The starting design is a helical miniprotein of 65 residues, modelled against a cytidylate kinase-like family protein from Chloroflexota.

Target sequence: MSAVTVSRQVSSHGDELAALVAQRLGWRLVSRELINQAAREAGVPEVALAEMDELGLLNIRPSARGWRAYRMQVERILHNLADEGNVVIVGRGGQVVLRTRPDVLHVRVVAPLEMRLSWLQQERGLSREAAVAHLEASCRTRARYIRRSYHVDVNDPALYHLVINTGLLSFEQAANLIIQALREIGGL

Starting binder sequence: DKDYEKKVAVFTAYLEDIGGNEKVKEIAKEAQKKSKKAFIEYLKELRRNGFNPKFIDALIRYFER

Predicted structure:
Amino acid sequence: MSAVTVSRQVSSHGDELAALVAQRLGWRLVSRELINQAAREAGVPEVALAEMDELGLLNIRPSARGWRAYRMQVERILHNLADEGNVVIVGRGGQVVLRTRPDVLHVRVVAPLEMRLSWLQQERGLSREAAVAHLEASCRTRARYIRRSYHVDVNDPALYHLVINTGLLSFEQAANLIIQALREIGGL
Amino acid sequence: DKDYEKKVAVFTAYLEDIGGNEKVKEIAKEAQKKSKKAFIEYLKELRRNGFNPKFIDALIRYFER
């Protein structure tokens, strides 16, 4: 049983690439939103999710107990998905939590900053200044989540089997590379 | 208002990362449609109707800053 984890820069089209890979393999696609929904259904309060306020936006401070409960549920969900296999998992630190599982491929999707800004502006109807603000806030939040949870830098290339640049590769080329890498580690 | 537009973009980025429920996503869509004044009045109405007072108070403080 095998899986792929996908970590991605904001607006790199990494979610779209993950969906294409899942489609080609006939595998389940599990998004960050589905992982969070499952954690909430397991009894983690909505407040615990807001406790990840990386921006200080809501001034809602988590208890240490609430944060640990949320993280434990996310990790349990990630391990259960890997045990089921045949799944593409997007976000929530899968590249760290599942690092000891030899048949799980860890991929990071990146793209040049100016391309990501242009795509974000077009897709969200944002001015450049708002797109920069959005991108910086999301980057900070994602990096802080990984550093706080697992004490690593999400940008460290050593966390991944592959770093894929969707600004330089088509989705078809990128998906082919991911699927071939999965074969090479014995996941197909 | 450039400041308001930036705050809406940051709020949206935050929600995408934490995966807010459908009501919170609706609030973000209203922020994108409305002027700052109209959005703050919308938040005050949600507050008066008893929707999640701590969350709404935090949003009002953020957007009024």
């Amino acid at each position: 049983m095998s899986a792929v984890t996908v970590s991605r820069q904001v607006s790199s089209h990494g979610d779209e690439l993950a969906a294409l890979v899942a489609q080609r393999l006939g595998w389940r696609l599990v998004s960050r939103e589905l992982i969070n929904q499952a954690a909430r259904e397991a009894g983690v309060p909505e407040v615990a999710l807001a406790e990840m306020d990386e921006l200080g936006l809501l001034n809602i401070r988590p208890s240490a107990r609430g944060w640990r409960a949320y993280r434990m549920q996310v990790e349990r969900i990630l391990h259960n998905l890997a045990d089921e296999g045949n799944v593409v998992i997007v976000g929530r630190g899968g590249q760290v939590v599942l690092r000891t599982r030899p048949d799980v491929l860890h991929v990071r999707v990146v793209a040049p900053l100016e391309m990501r800004l242009s795509w974000l502006q077009q897709e969200r109807g944002l001015s450049r200044e708002a797109a920069v603000a959005h991108l910086e806030a999301s980057c900070r939040t994602r990096a802080r989540y990984i550093r706080r949870s697992y004490h690593v830098d999400v940008n460290d290339p050593a966390l991944y089997h592959l770093v894929i640049n969707t600004g330089l590769l088509s989705f078809e080329q990128a998906a082919n590379l991911i699927i071939q890498a999965l074969r090479e580690i014995g996941g197909l | 208002d450039k400041d308001y537009e930036k705050k809406v973009a940051v709020f949206t980025a935050y929600l995408e990362d934490i995966g807010g429920n459908e009501k919170v996503k609706e609030i973000a869509k209203e922020a994108q449609k409305k002027s700052k004044k109209a959005f703050i009045e919308y938040l005050k109405e949600l507050r008066r109707n008893g929707f999640n007072p701590k969350f709404i108070d935090a949003l009002i403080r953020y957007f009024e800053r």

The binder's first helix lies along the target helix that carries Ala130, Ala133, His134 and Ala137. Binder Glu16 and Asp17 form salt bridges with target Arg124 and Arg142, respectively. Binder Tyr14 and the fourth helix rest against a target loop bearing Leu55, Leu57 and Leu58. All structures and outcomes here are computed, and none has been tested by experiment. Each step edits the current lead, the best design so far, and is judged against it.

What is the predicted effect of Q32A on binding? Neutral. Binder position 32, in the second helix, has no steady target contact as either glutamine or alanine, so trimming it has little to act on in this pose. Binder Thr12 stops packing on target His134, at no evident cost. The starting design remains the lead.

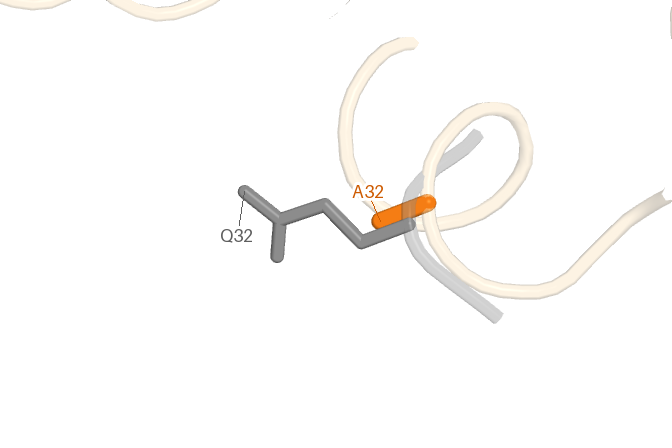
Q32A, with no target residue near enough to draw; close-ups show the old side chain in gray, the new one in orange and target residues in blue. Throughout, dashed lines are the polar contacts of just the one model drawn; the text follows the consensus of the predictions, so the two can differ.

Would you expect L59Y to help the binder engage the target? No, it should hinder engagement. Binder Leu59, in the fourth helix, packs against target Leu58, whereas the tyrosine variant has no reliable pose. A large, rigid ring may fit poorly here, and the edit is dropped.

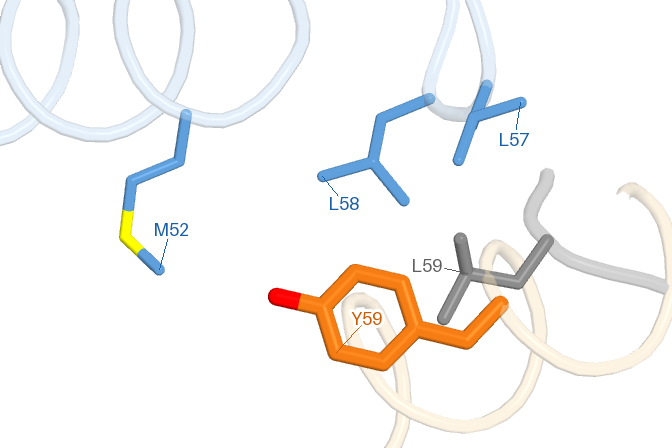
L59Y beside target Met52, Leu57 and Leu58.

Is Y14N/D17Y likely to make the binder stickier? No, likely far less sticky. In the first helix, binder Tyr14 packs on target Leu55 and Leu58 and hydrogen-bonds to the Ala50 backbone. Binder Asp17 hydrogen-bonds to target Ser138 and pairs with Arg142. The variant cannot be placed with confidence and is discarded. Losing either the ring or the negative charge could explain this, but the two cannot be separated.

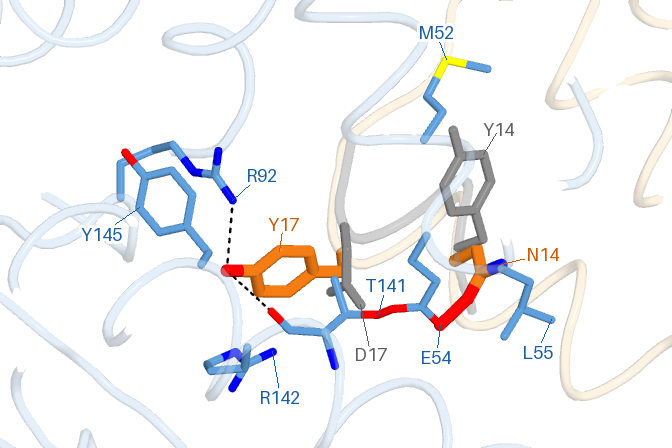
Y14N/D17Y among target residues including Met52, Leu55, Thr141 and Arg142.

Would the A9G/V10Q variant bind better or worse than the current lead? Better, the prediction says. Binder Ala9 packs on target Ala130 and His134, and Val10 on Ala133 and Ala137, while their replacements only graze this surface. The pose shifts: binder Thr12 and the backbone of Ala13 gain hydrogen bonds to target His134, and Asp17 gains a salt bridge to target Arg32. Binder Glu5 and Lys6 lose some contacts. The first helix may be settling into a better position, though this step cannot credit either edit alone. Both are carried forward.

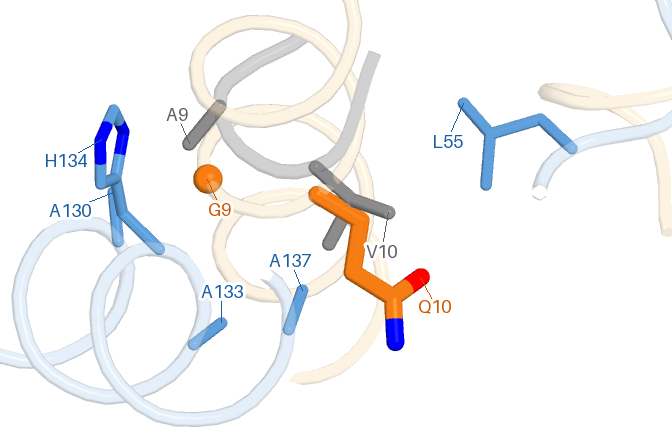
A9G/V10Q facing target Leu55, Ala130, Ala133, His134 and Ala137.

What is the expected effect of A58L/Y62Q on binding? It is expected to diminish binding sharply. In the lead's fourth helix, Ala58 packs on target Leu57, and Tyr62 on Leu55 and Leu57. No dependable pose emerges for the variant. Leucine may crowd a snug contact, or glutamine may cover the target's leucines less well than a ring does. Neither edit is kept.

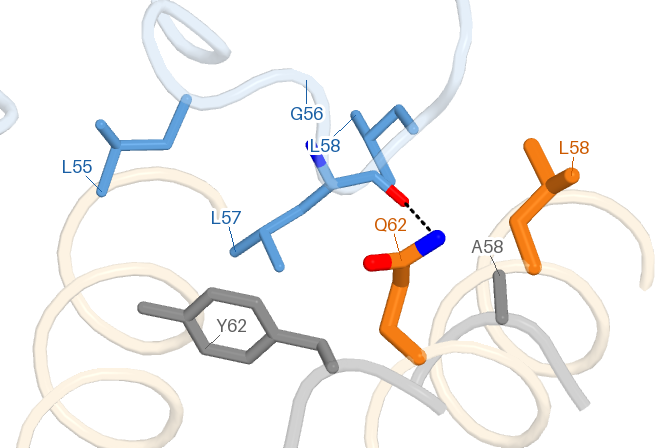
A58L/Y62Q beside target Leu55, Gly56, Leu57 and Leu58.

After K6Y, does the binder hold the target more or less avidly? Less avidly, the model suggests. Early in the first helix, tyrosine keeps the packing of binder Lys6 on target Ala133 and adds a hydrogen bond to Glu136, so the contacts do not explain the decline. Lysine's positive charge may suit the nearby target glutamates, and Lys6 stays.

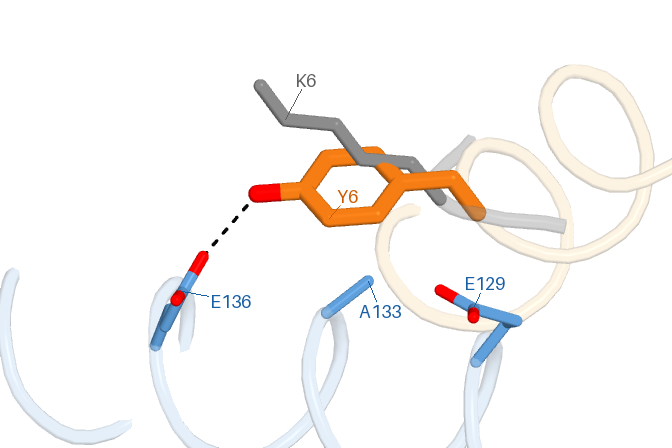
K6Y near target Glu129, Ala133 and Glu136.

What is the predicted effect of E16F? Negative. Binder Glu16 forms a salt bridge with target Arg124 and a hydrogen bond with His134, while its backbone bonds to target Arg32. Phenylalanine merely packs on Arg124 and His134. Nonpolar contact seems a poor substitute for a carboxylate between these polar side chains, and Glu16 is retained.

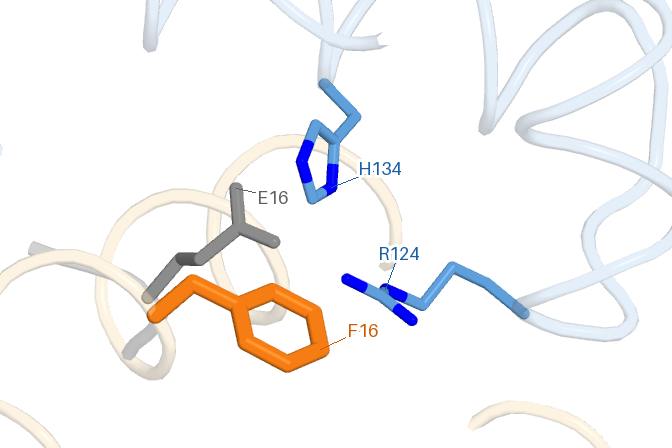
E16F against target Arg124 and His134.

Would you expect G9W to help the binder engage the target? No, it should hinder engagement severely. Binder Gly9 lightly brushes target Ala130, Ala133 and His134, and with tryptophan the prediction finds no convincing pose. The largest side chain probably has no room where the two helices meet. The lead keeps Gly9.

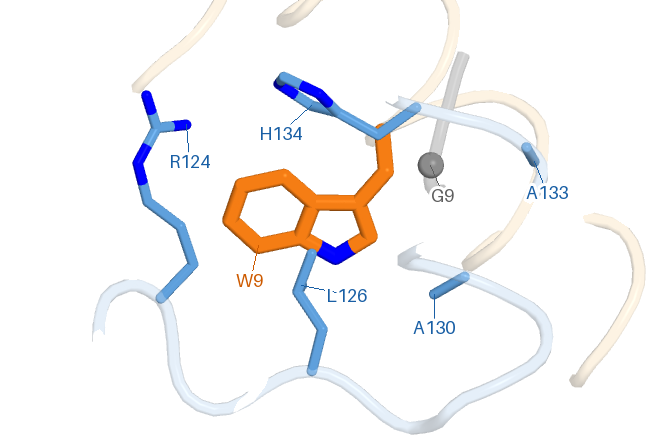
G9W amid target Arg124, Leu126, Ala130, Ala133 and His134.

Is I18N/Q32H likely to make the binder stickier? No, likely much less sticky. At the end of the binder's first helix, position 18 packs on target Met52 before and after. Binder position 32, which now reaches the target, likewise stays against Leu126. Binder Ala13 even gains packing on target Ser138, so the contacts leave the loss unexplained. Asparagine is a more polar partner for methionine, but the histidine could also be responsible. Both edits are dropped.

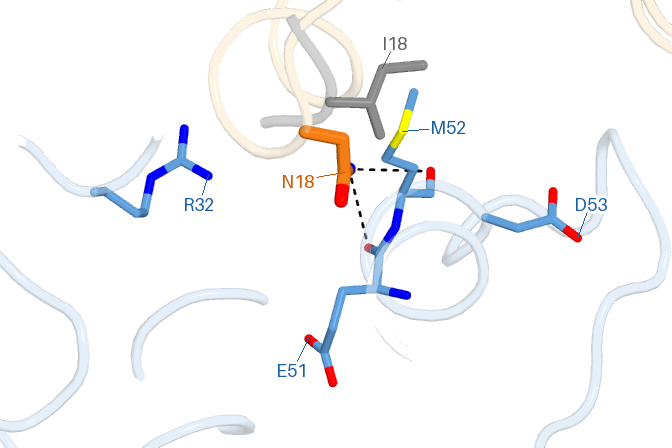
The I18N edit near target Arg32, Glu51, Met52 and Asp53.

Would the D17E variant bind better or worse than the current lead? It is predicted to bind better. Binder Asp17 pairs with target Arg32 and packs on Met52. Glu17 forms salt bridges with both Arg32 and Arg142, packs on Thr141 and Arg142, and bonds to Arg32 through its backbone. Neighbouring Glu16 also gains a salt bridge to target Arg142. The extra methylene seems to give the same charge a better reach, and this variant becomes the lead.

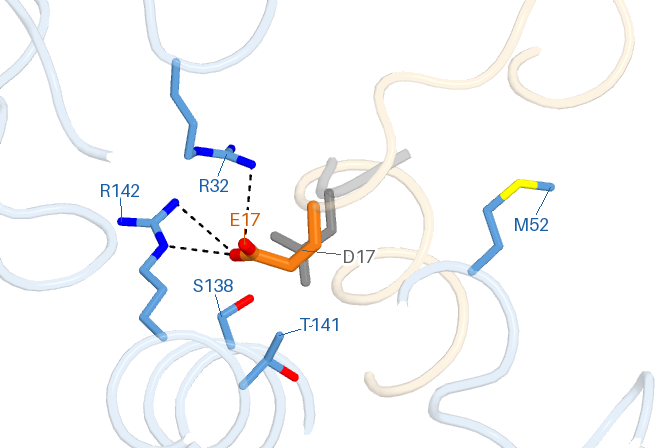
D17E with target Arg32, Met52, Ser138, Thr141 and Arg142.

How is E17R expected to affect binding? It is expected to diminish binding greatly. Binder Arg17 packs on target Met52 and Thr141, but the salt bridges to Arg32 and Arg142 vanish. Binder Glu16 loses its links to those arginines too. A positive charge is probably repelled by this already positive patch, and Glu17 stays.

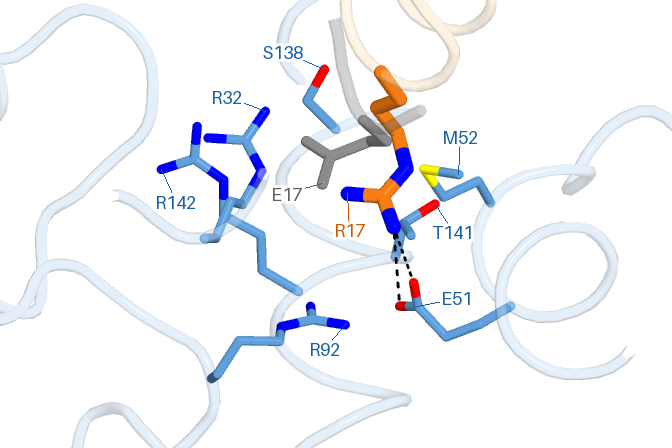
E17R among target residues including Arg32, Met52, Thr141 and Arg142.

After L59E, does the binder hold the target more or less avidly? Far less avidly, by prediction. Binder Leu59 packs on target Leu57 in the lead, and the glutamate variant has no trustworthy pose. Burying a charge beside a leucine would cost its contact with water and offer no partner in return. The edit is discarded.

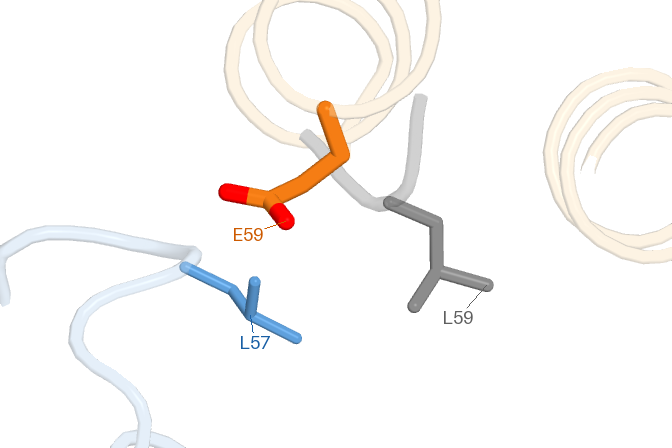
L59E beside target Leu57, with the variant overlaid on the earlier design's pose.

What is the predicted effect of Q32A on the current lead? Positive. Binder Gln32 packs on target Leu126, while alanine only skims Arg124, Gly125 and Leu126. Binder Val8 gains packing on target Ala130, perhaps because the smaller side chain lets the binder settle closer. The same edit was neutral when this position made no steady contact, so its value appears to depend on the pose. Ala32 is carried forward.

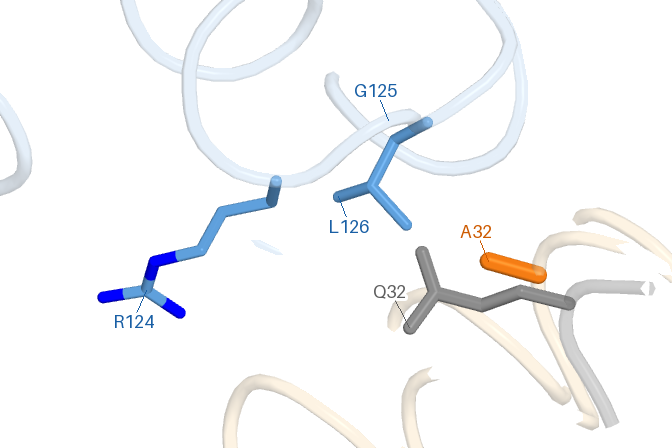
Q32A next to target Arg124, Gly125 and Leu126.

Would you expect G9A to help the binder engage the target? No, it should hinder engagement greatly. Alanine turns glycine's light touch into packing on target Ala130 and His134, and binder Gln10 and Glu17 gain packing too. However, binder Thr12 and Ala13 lose their hydrogen bonds to target His134, and Val8 loses its contact with Ala130. Even a methyl group seems to disturb how the helix sits, which suggests that glycine contributed to the gain from A9G/V10Q. Gly9 stays.

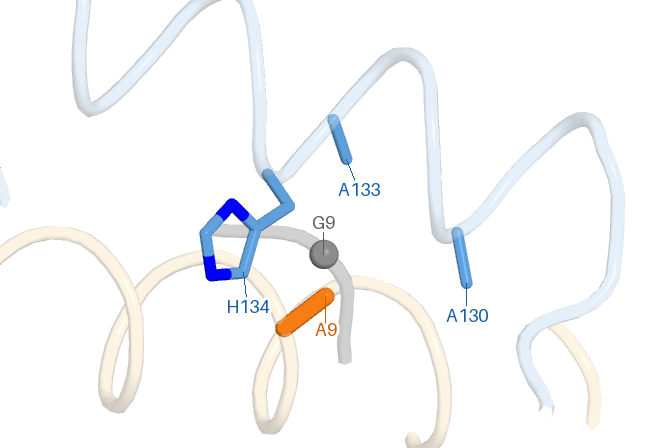
G9A facing target Ala130, Ala133 and His134.

Is Y14F/L59V likely to make the binder stickier? Yes, likely stickier. Binder Phe14 packs on target Asp53, Leu55, Leu57 and Leu58 just as tyrosine does, while Val59 touches target Leu57 more lightly than leucine does. No new contact accounts for the gain. Shedding a hydroxyl may suit the mostly nonpolar loop, or a shorter side chain may ease the fit. Both edits enter the lead, with neither singled out.

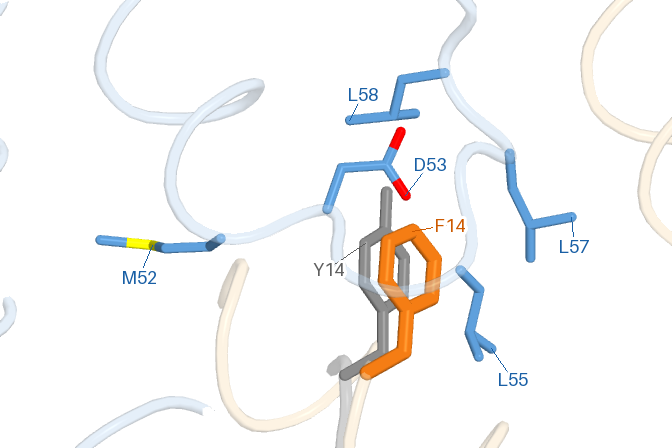
The Y14F edit against target Met52, Asp53, Leu55, Leu57 and Leu58.

Would the V59T variant bind better or worse than the current lead? Neither; it is predicted to bind about the same. At binder position 59, threonine has nearly valine's shape and makes the same glancing contact with target Leu57. Set beside the tyrosine and glutamate results, this suggests that a hydroxyl is tolerated on a compact, uncharged side chain. The lead keeps Val59.

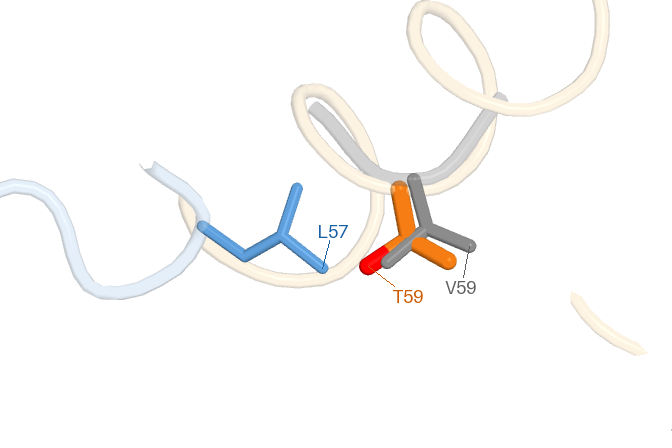
V59T beside target Leu57.

What is the expected effect of G9A on the lead carrying Phe14 and Val59? It is expected to diminish binding sharply. Alanine again packs on target Ala130 and His134, which glycine only brushes, and this time the pose shifts. Binder Glu5 and Gln10 gain packing along the target helix, but Lys2 and Glu5 lose their contacts with target Glu129, and Val8 with Ala130. The methyl group again appears to unsettle the first helix, so Gly9 is retained.

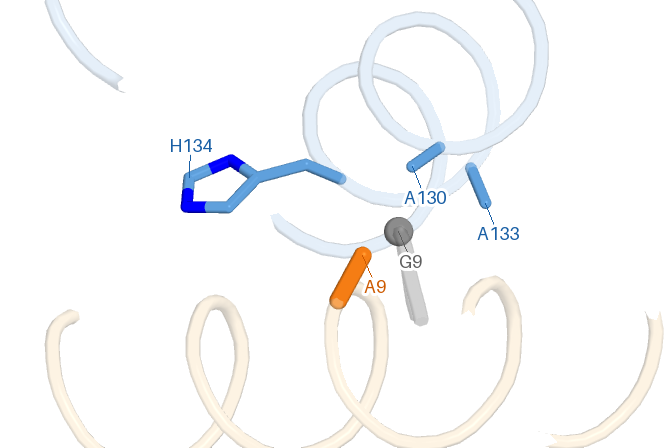
G9A with target Ala130, Ala133 and His134.

The best design overall carries A9G/V10Q/Y14F/D17E/Q32A/L59V. Its interface is modelled with confidence, and its predicted binding is far better than the starting design's.

Final binder sequence: DKDYEKKVGQFTAFLEEIGGNEKVKEIAKEAAKKSKKAFIEYLKELRRNGFNPKFIDAVIRYFER

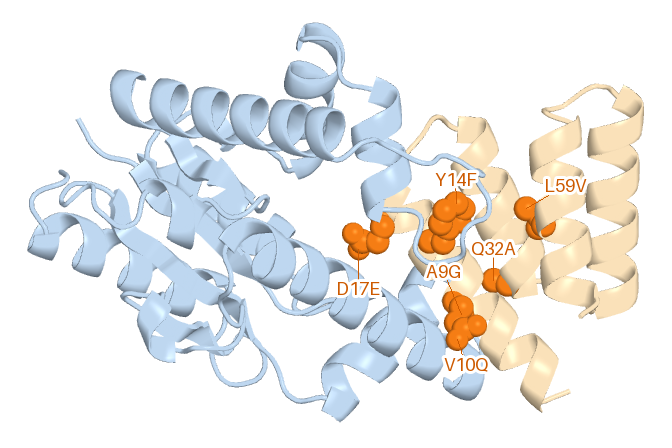
The final complex, with the target in pale blue, the binder in pale orange and side chains that differ from the start as orange spheres.

Against this target, the predictions favor a first helix that lies close to target Ala130, Ala133 and His134. That calls for glycine at binder position 9, with Thr12 and the Ala13 backbone hydrogen-bonding to His134. Even alanine at position 9 is strongly disfavored, despite its added packing. Lysine is preferred to tyrosine at position 6, and alanine to glutamine at position 32 once it meets target Leu126.

For the positive patch of target Arg32, Arg124 and Arg142, the predictions favor glutamates at binder positions 16 and 17. Phenylalanine at 16 and, especially, arginine at 17 are best avoided.

Over target Leu55, Leu57 and Leu58, the favored design presents a largely nonpolar face of binder Phe11, Phe14, Phe55, Ala58 and Tyr62, with Ile18 retained near target Met52. Support for these comes only from contacts and paired edits. At binder position 59, the predictions favor a compact, uncharged side chain such as valine or threonine, avoiding tyrosine's bulk and glutamate's charge.